# Designing a minibinder against a SegE-like GIY-YIG protein

The target is a putative endonuclease SegE-like GIY-YIG domain-containing protein from Gammaproteobacteria.

Target sequence: MEAWQYNEDWSEEELTNGSYVGFVYLFQFEDNTSYIGSKQMYKRVKDIKKLKDSSIENGWREYSSSSKIVNSKIQEGLNYTRTILWAFPTMKETLFVETALIINEGLKTGNLNLAVMHKARLPSGKDAVRIRGILQSLYEILN

Starting binder: MSLRPPSDREEREAQFRLYVAYRARRKGYSVDDISPRRLRRLRYIFEDAYGTPEGWDRFIRRYEREQ

Co-folded model of the target and the binder:
């Protein structure tokens, strides 16, 4: 299993510093296919306010994907990278951002995402401004 | 030059500058070389992690331990 890569703004130290509960990621394969996903970092912890010293990691270090196509390509031995793009203090925001990235990337040639299945309320107020800014940064990184 | 006490905004900006300097030192680059786009990304990261009193206290304890 290839180790997680990070864009220049992130690292394992930053990811695990007690500020985040979920992240969005990108898989890129040598055949020019790609996949957007997300992962909850701690079992039963969907909001950073509930994170405790006793919280248990949710297998994210070795996690590949829920996608059968992604897992099939890994099992076939294709070269790939997996990159953590951004992390969030709530799973609500993590899933919302994942959804937005899948919509933006899923219309590009080679994207392996097949559907957007998440139902979410839109962020509002200060949260909307913040999430919009994060999304603009992510769109710049992905284009 | 302001003769008034620092506002909450001015204090938050000082905190952000310290955070950026810390990140630059740990990653081995100069603060002066940080692009405007990267600085914007660091601000969002800073606000999510350290933009509250509790978050900032956590950062400062780590920062001081590492000095």
């Amino acid at each position: 299993m290839e180790a997680w890569q990070y864009n220049e703004d992130w690292s394992e130290e930053e990811l695990t510093n007690g500020s985040y509960v979920g992240f969005v990621y990108l898989f890129q394969f040598e055949d020019n296919t790609s996949y957007i996903g997300s992962k909850q970092m701690y079992k039963r912890v969907k909001d950073i306010k509930k994170l405790k010293d006793s919280s248990i990691e949710n297998g994210w270090r070795e996690y590949s994907s829920s996608s059968k196509i992604v897992n099939s390509k890994i099992q076939e031995g294709l070269n790939y990278t997996r990159t953590i793009l951004w992390a969030f203090p709530t799973m609500k925001e993590t899933l919302f951002v994942e959804t937005a990235l899948i919509i933006n990337e899923g219309l590009k040639t080679g994207n392996l995402n097949l559907a957007v299945m998440h139902k979410a309320r839109l962020p509002s107020g200060k949260d909307a401004v913040r999430i919009r800014g994060i999304l603009q940064s992510l769109y710049e990184i992905l284009n | 030059m302001s003769l008034r006490p620092p506002s909450d905004r001015e204090e938050r900006e000082a905190q952000f500058r310290l955070y950026v300097a810390y990140r630059a030192r740990r990653k081995g680059y100069s603060v002066d070389d940080i692009s405007p786009r990267r600085l914007r990304r660091l601000r969002y990261i800073f606000e999510d992690a350290y933009g509250t009193p509790e978050g900032w206290d956590r950062f400062i304890r780590r920062y001081e331990r590492e000095q």

All structures and effects on binding are a prediction model's estimates, not measurements.

## 1. I45V

The starting design is the first template. Its I45, in helix 2, rests against target D9, W10 and W86. For I45V, the prediction is that binding worsens sharply. The variant cannot be placed reliably on the target. Valine is one carbon shorter and probably leaves the space beside the two tryptophans underfilled.

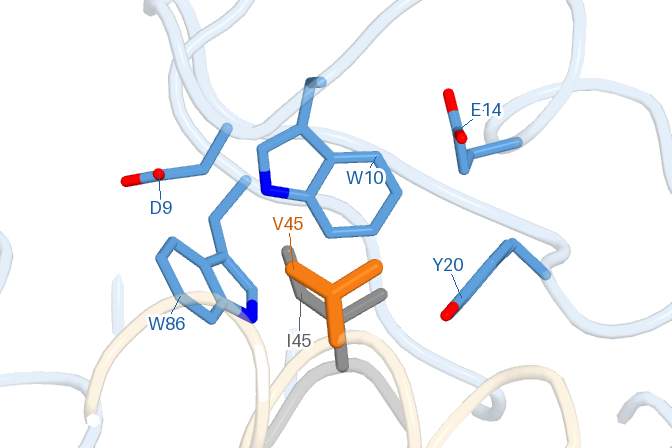
I45V beside target D9, W10 and W86, with the old side chain gray, the new one orange and target residues blue. Throughout, dashed lines are the polar contacts of just the one model drawn; the description keeps to bonds found in a majority of the models.

## 2. Y19I + R41E

Binder Y19, in helix 1, hydrogen-bonds to target E14. R41, in helix 2, forms salt bridges with target E8 and D9 and lies against W86 and S137. The predicted effect of the pair is much weaker binding. No dependable complex emerges. Isoleucine cannot make the hydrogen bond, and glutamate would face two acids, but the two effects cannot be separated.

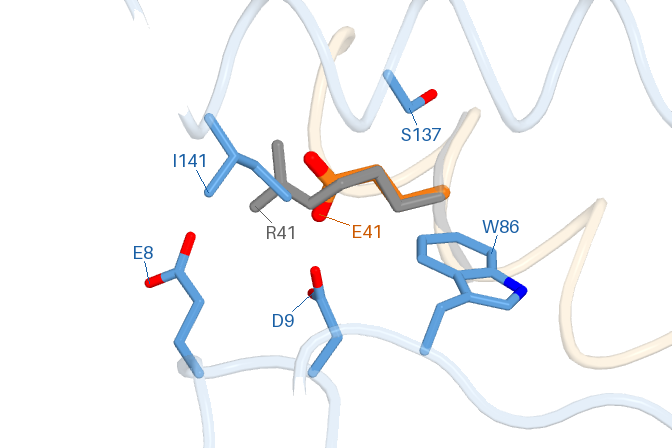
R41E overlaid on the template's pose, near target E8, D9, W86 and S137.

## 3. R38A

Binder R38, in helix 2, forms salt bridges with target E8 and D9, lies along E8 and hydrogen-bonds to its backbone. Set against the template, R38A is predicted to be a far weaker binder. Its position is uncertain, plausibly because alanine has neither the reach nor the charge to hold this acidic loop.

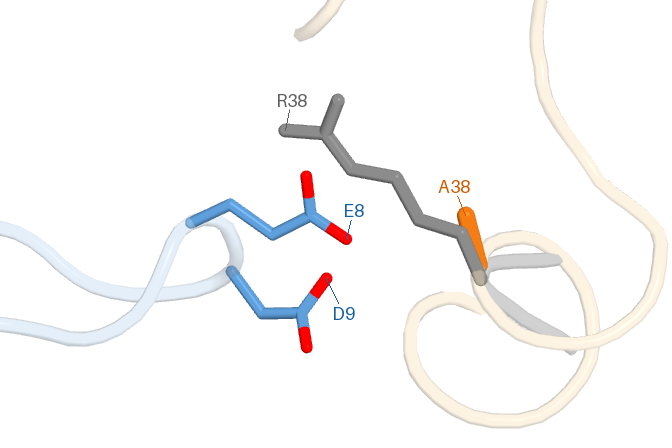
R38A overlaid on the template's pose, with target E8 and D9.

## 4. R38H

Histidine now replaces the arginine that pairs with target E8 and D9. Modelled binding worsens greatly. The complex is again poorly defined. Histidine can donate hydrogen bonds, but it is shorter and mostly uncharged at neutral pH, so polarity alone seems insufficient.

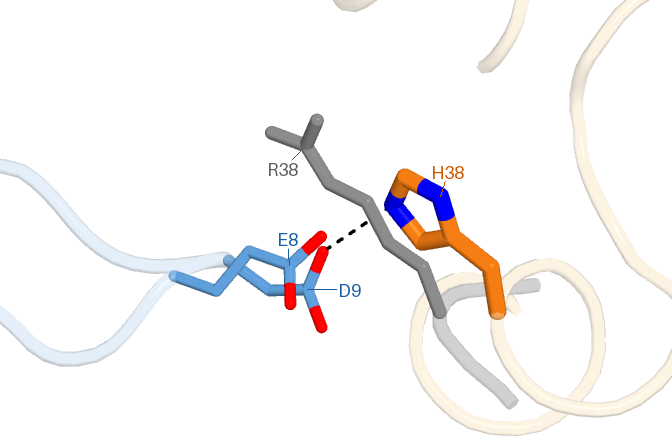
R38H next to target E8 and D9.

## 5. R38L

Binder R38 also touches target E8 through the body of its side chain, a contact leucine might mimic. The expected effect is much weaker binding. No reliable placement is found, suggesting that nonpolar bulk cannot replace the salt bridges.

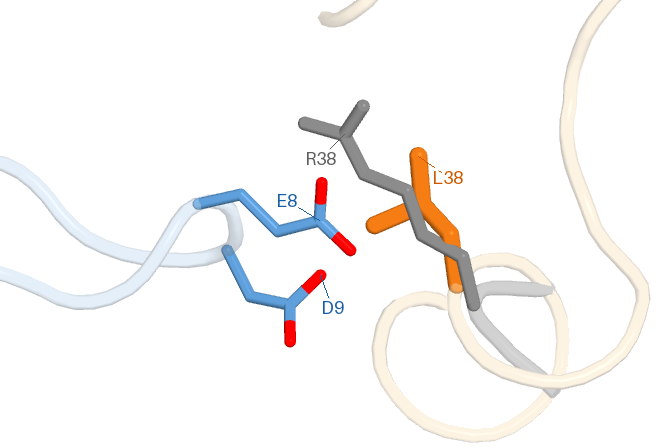
R38L superimposed on the template's pose, facing target E8 and D9.

## 6. A49Q

Binder A49, in helix 2, only grazes target S19 and Y20. The A49Q variant is computed to bind far more weakly than the template. Its binding mode is unresolved. Light contact need not mean spare room, and glutamine may crowd this target loop.

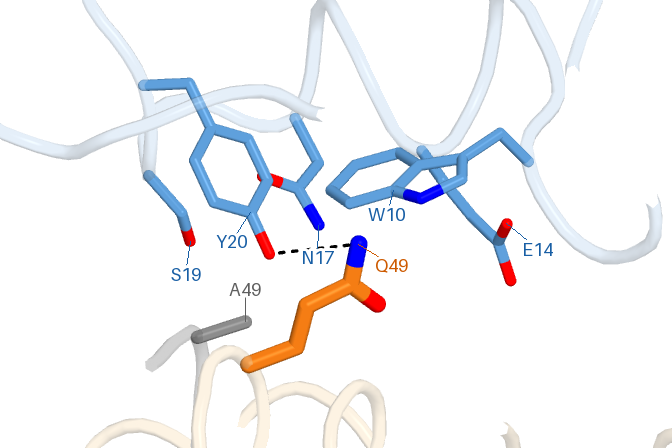
A49Q near target S19 and Y20.

## 7. L42F

Binder L42, in helix 2, makes marginal contact with target D9. With phenylalanine here, predicted binding worsens. The ring still only brushes D9, while binder A49 gains contact with target Y20 and binder Y50 a hydrogen bond to target E14. These contacts do not explain the decline.

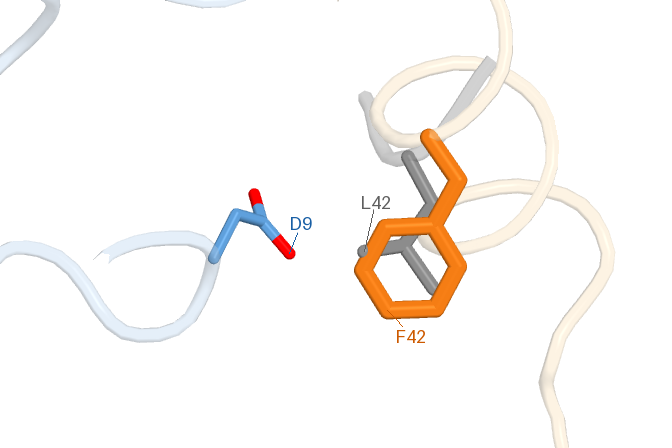
L42F alongside target D9.

## 8. R38V

This change puts a short, branched side chain in place of the arginine bridging target E8 and D9. The computed effect is much weaker binding. The model settles on no clear complex. Four different replacements now point to a need for length and positive charge.

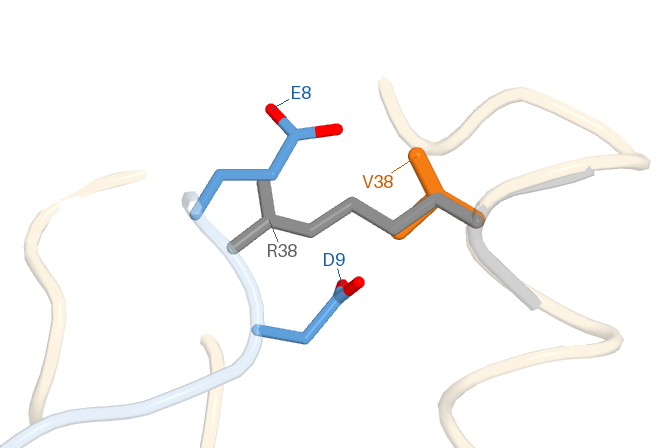
R38V laid over the template's pose, by target E8 and D9.

## 9. D48S

Binder D48, in helix 2, touches target P89 and forms a salt bridge with R130. Compared with the template, D48S is modelled as a weaker binder. Its placement is doubtful. Serine gives up the charge pairing, which this particular template may depend on.

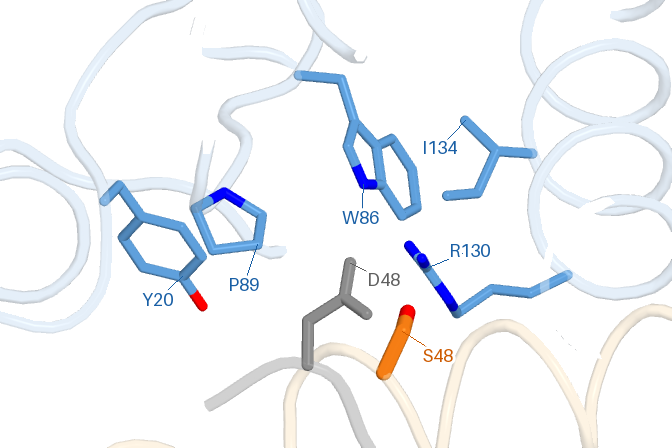
D48S near target P89 and R130.

## 10. Y50F

Binder Y50, in helix 2, hydrogen-bonds to target N17. For Y50F, computed binding worsens. No trustworthy arrangement is obtained. Phenylalanine keeps the ring and lacks only the hydroxyl, so that group's hydrogen bonding probably matters.

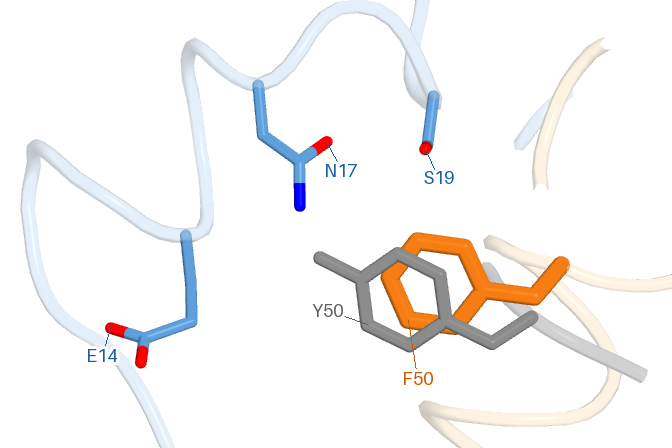
Y50F with target E14, N17 and S19.

## 11. Y44L

Binder Y44, in helix 2, lies against target W86, G133 and I134. The predicted effect of Y44L is stronger binding, and this variant becomes the template.

Leucine keeps all three contacts. Binder A49 now meets target Y20, binder Y50 hydrogen-bonds to target E14, and binder D48 comes near the like-charged target E93. Binder R58 loses its hydrogen bond to target S19. The smaller side chain may let the helix seat better on this nonpolar patch, although L42F produced the same additions at A49 and Y50 without benefit.

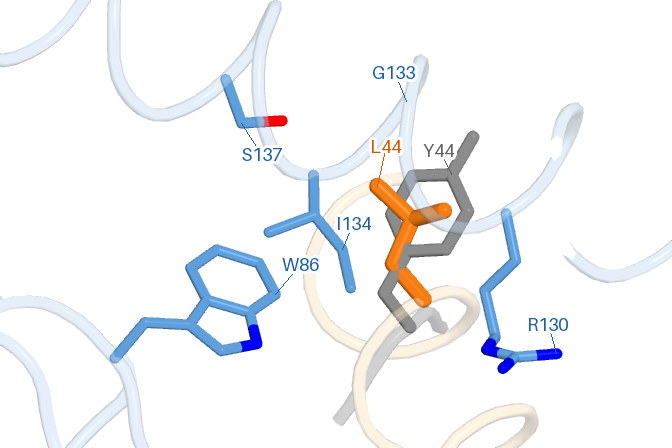
Y44L against target W86, G133 and I134.

## 12. R26K + D48S

Binder R26, in helix 1, forms a salt bridge with target E13. Binder D48 touches target P89 and pairs with R130, but also sits near E93. The double variant is predicted to bind more strongly than the template and replaces it.

K26 keeps the bridge to E13, and S48 hydrogen-bonds to R130 without an acid's repulsion from E93. Binder R38 and R62 lose hydrogen bonds to the backbone of target E8 and N17, respectively. This variant alone cannot show which change is responsible.

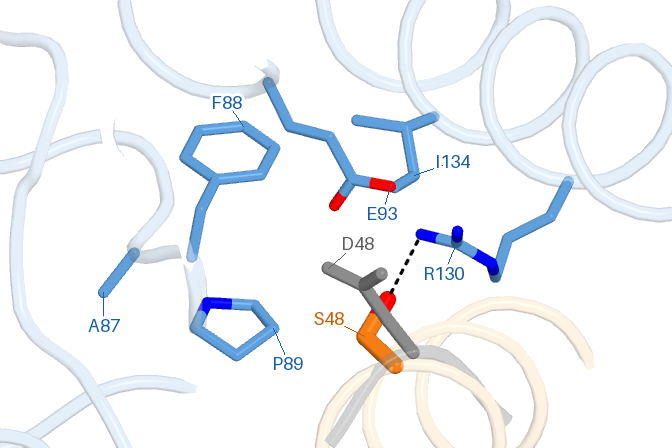
D48S among target P89, E93 and R130.

## 13. S48D

Binder S48 hydrogen-bonds to target R130. Restoring aspartate, with K26 retained, leaves predicted binding about the same, and the template keeps serine.

D48 regains its contact with target P89 and its salt bridge to R130, along with the nearby charge of E93. Binder K26 gains contact with target E13, while binder L44 loses contact with target R130. Attraction and repulsion may roughly cancel here. The tie suggests that R26K supplied the previous gain, and that serine's cost in variant 9 depended on its surroundings.

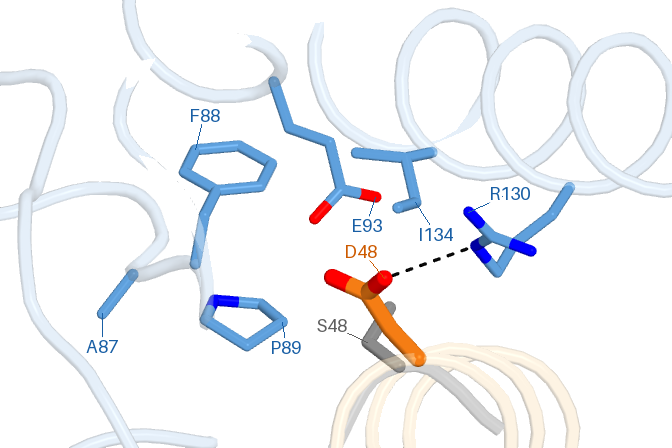
S48D among target P89, E93 and R130.

## 14. I45G + R58K

Binder I45 contacts target W10 and W86, and binder R58, in helix 3, rests on target I48. The predicted effect of changing both is far weaker binding. The complex is not reliably defined. Glycine removes the nonpolar contact and tends to destabilize helices. That fits the I45V result, though R58K may contribute too.

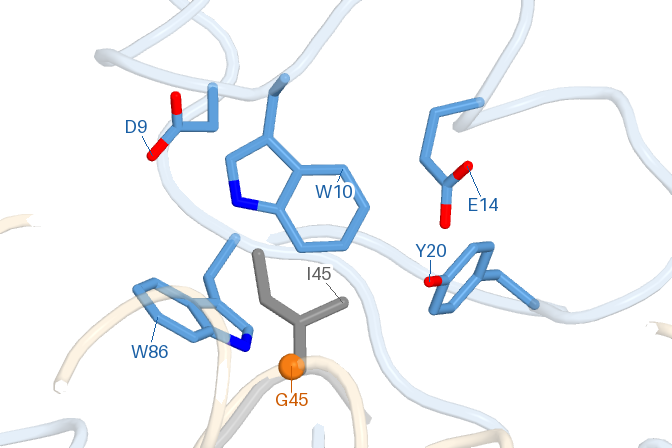
I45G beside target W10 and W86.

## 15. R37K

Binder R37, in helix 2, makes only slight contact with target E140. R37K is modelled as an equivalent binder, and the template stays as it is. Lysine touches E140 just as lightly, while binder K27 loses a hydrogen bond to the backbone of target E8. This peripheral site appears to accept either basic residue.

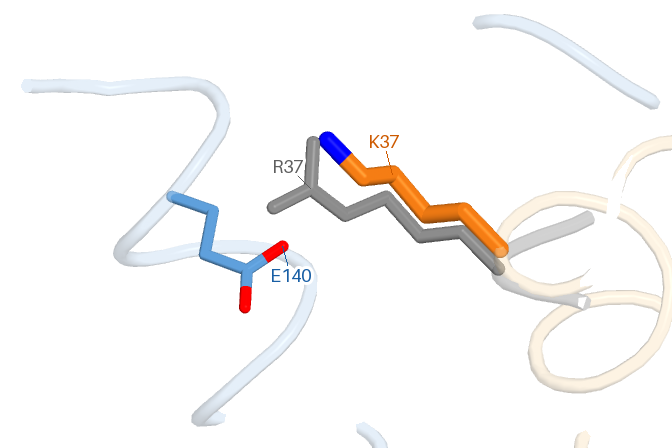
R37K near target E140.

## 16. R38A

In the current template, binder R38 still lies along target E8 and forms salt bridges with E8 and D9. With alanine, predicted binding worsens, though less severely than in variant 3.

A38 merely brushes D9. Binder L42 and S48 gain contact with target D9 and R130, respectively, and binder Y50 loses a hydrogen bond to target Y20. The revised interface seems better able to hold its position without the arginine, yet still benefits from its charge.

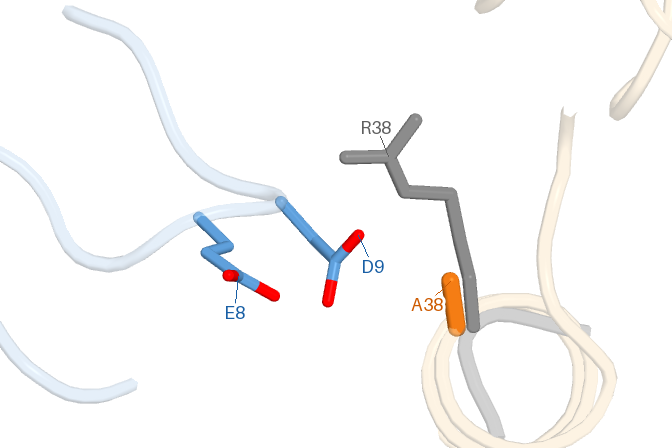
R38A facing target E8 and D9.

## 17. A49L

Binder A49 now sits against target Y20. The expected effect of A49L is much weaker binding. The variant has no well-defined position. Polar glutamine and nonpolar leucine both fare badly here, which implicates size.

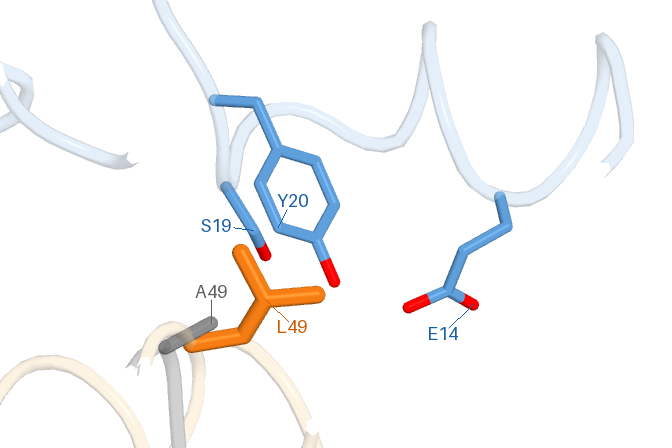
A49L overlaid on the template's pose, near target E14, S19 and Y20.

## 18. R62W

Binder R62, in helix 3, rests against target N17. Set against the template, R62W is predicted to be a far stronger binder, and it becomes the new template. Tryptophan keeps the N17 contact and also reaches target E13. Its broad, rigid ring probably covers this surface better than flexible arginine, even though both partners are polar.

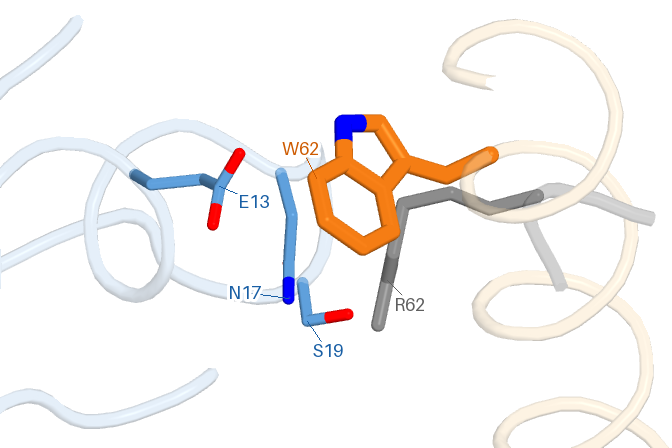
R62W against target E13 and N17.

## 19. K26E + Y50W

Binder K26 forms a salt bridge with target E13. Binder Y50 hydrogen-bonds to target E14, N17 and Y20 and lies against S19 and Y20. With both changes, computed binding worsens markedly, so the template stands.

E26 hydrogen-bonds to target S11 and touches E13, but places a negative charge near both E13 and E14. W50 keeps the bonds to E14 and Y20 and touches N17 and S19, but loses the bond to N17. Binder R23 gains contact with target E14. Charge repulsion and the lost hydrogen bond are both plausible causes, and neither is isolated.

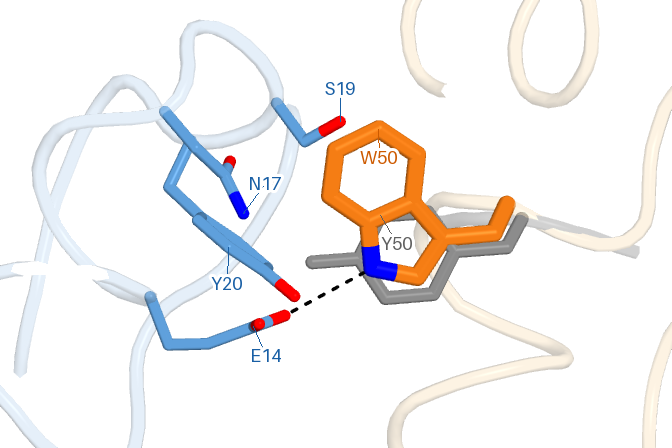
Y50W among target E14, N17, S19 and Y20.

## The final design

The best design overall is variant 18, which carries R26K + Y44L + D48S + R62W. It is predicted to bind far better than the starting design, with a confidently modelled interface.

Final binder: MSLRPPSDREEREAQFRLYVAYRARKKGYSVDDISPRRLRRLRLIFESAYGTPEGWDRFIRWYEREQ

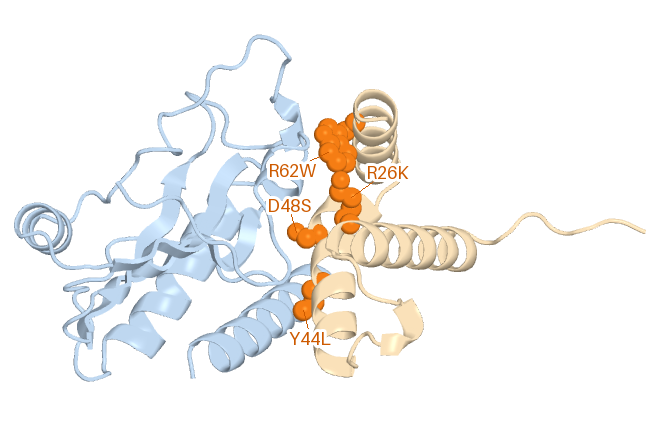
The final complex, with the target pale blue, the binder pale orange and side chains that differ from the start as orange spheres.

## What the target wants

The predictions favor positive charge facing the target's acidic residues: arginine at binder position 38 for E8 and D9, and lysine at 26 for E13. Binder R41 also bridges E8 and D9, and binder Y19 hydrogen-bonds to E14, although these two were only changed together. Binder R23 and K27 bond to the backbone of target D9 and W10 and were never varied.

Around target W86, the model prefers closely fitted nonpolar side chains, leucine at binder 44 and isoleucine at 45. Along the target surface from E13 to Y20, it favors a small alanine at binder 49, tyrosine with its hydroxyl at 50, and tryptophan at 62. Binder 37 accepts arginine or lysine, and 48 accepts serine or aspartate once L44 and K26 are present.

The predictions argue against shortening binder 45, enlarging 49, placing phenylalanine at 42 or removing the charge at 38. Acids at 26 and 41 also look unfavorable, though each was tested only alongside another change.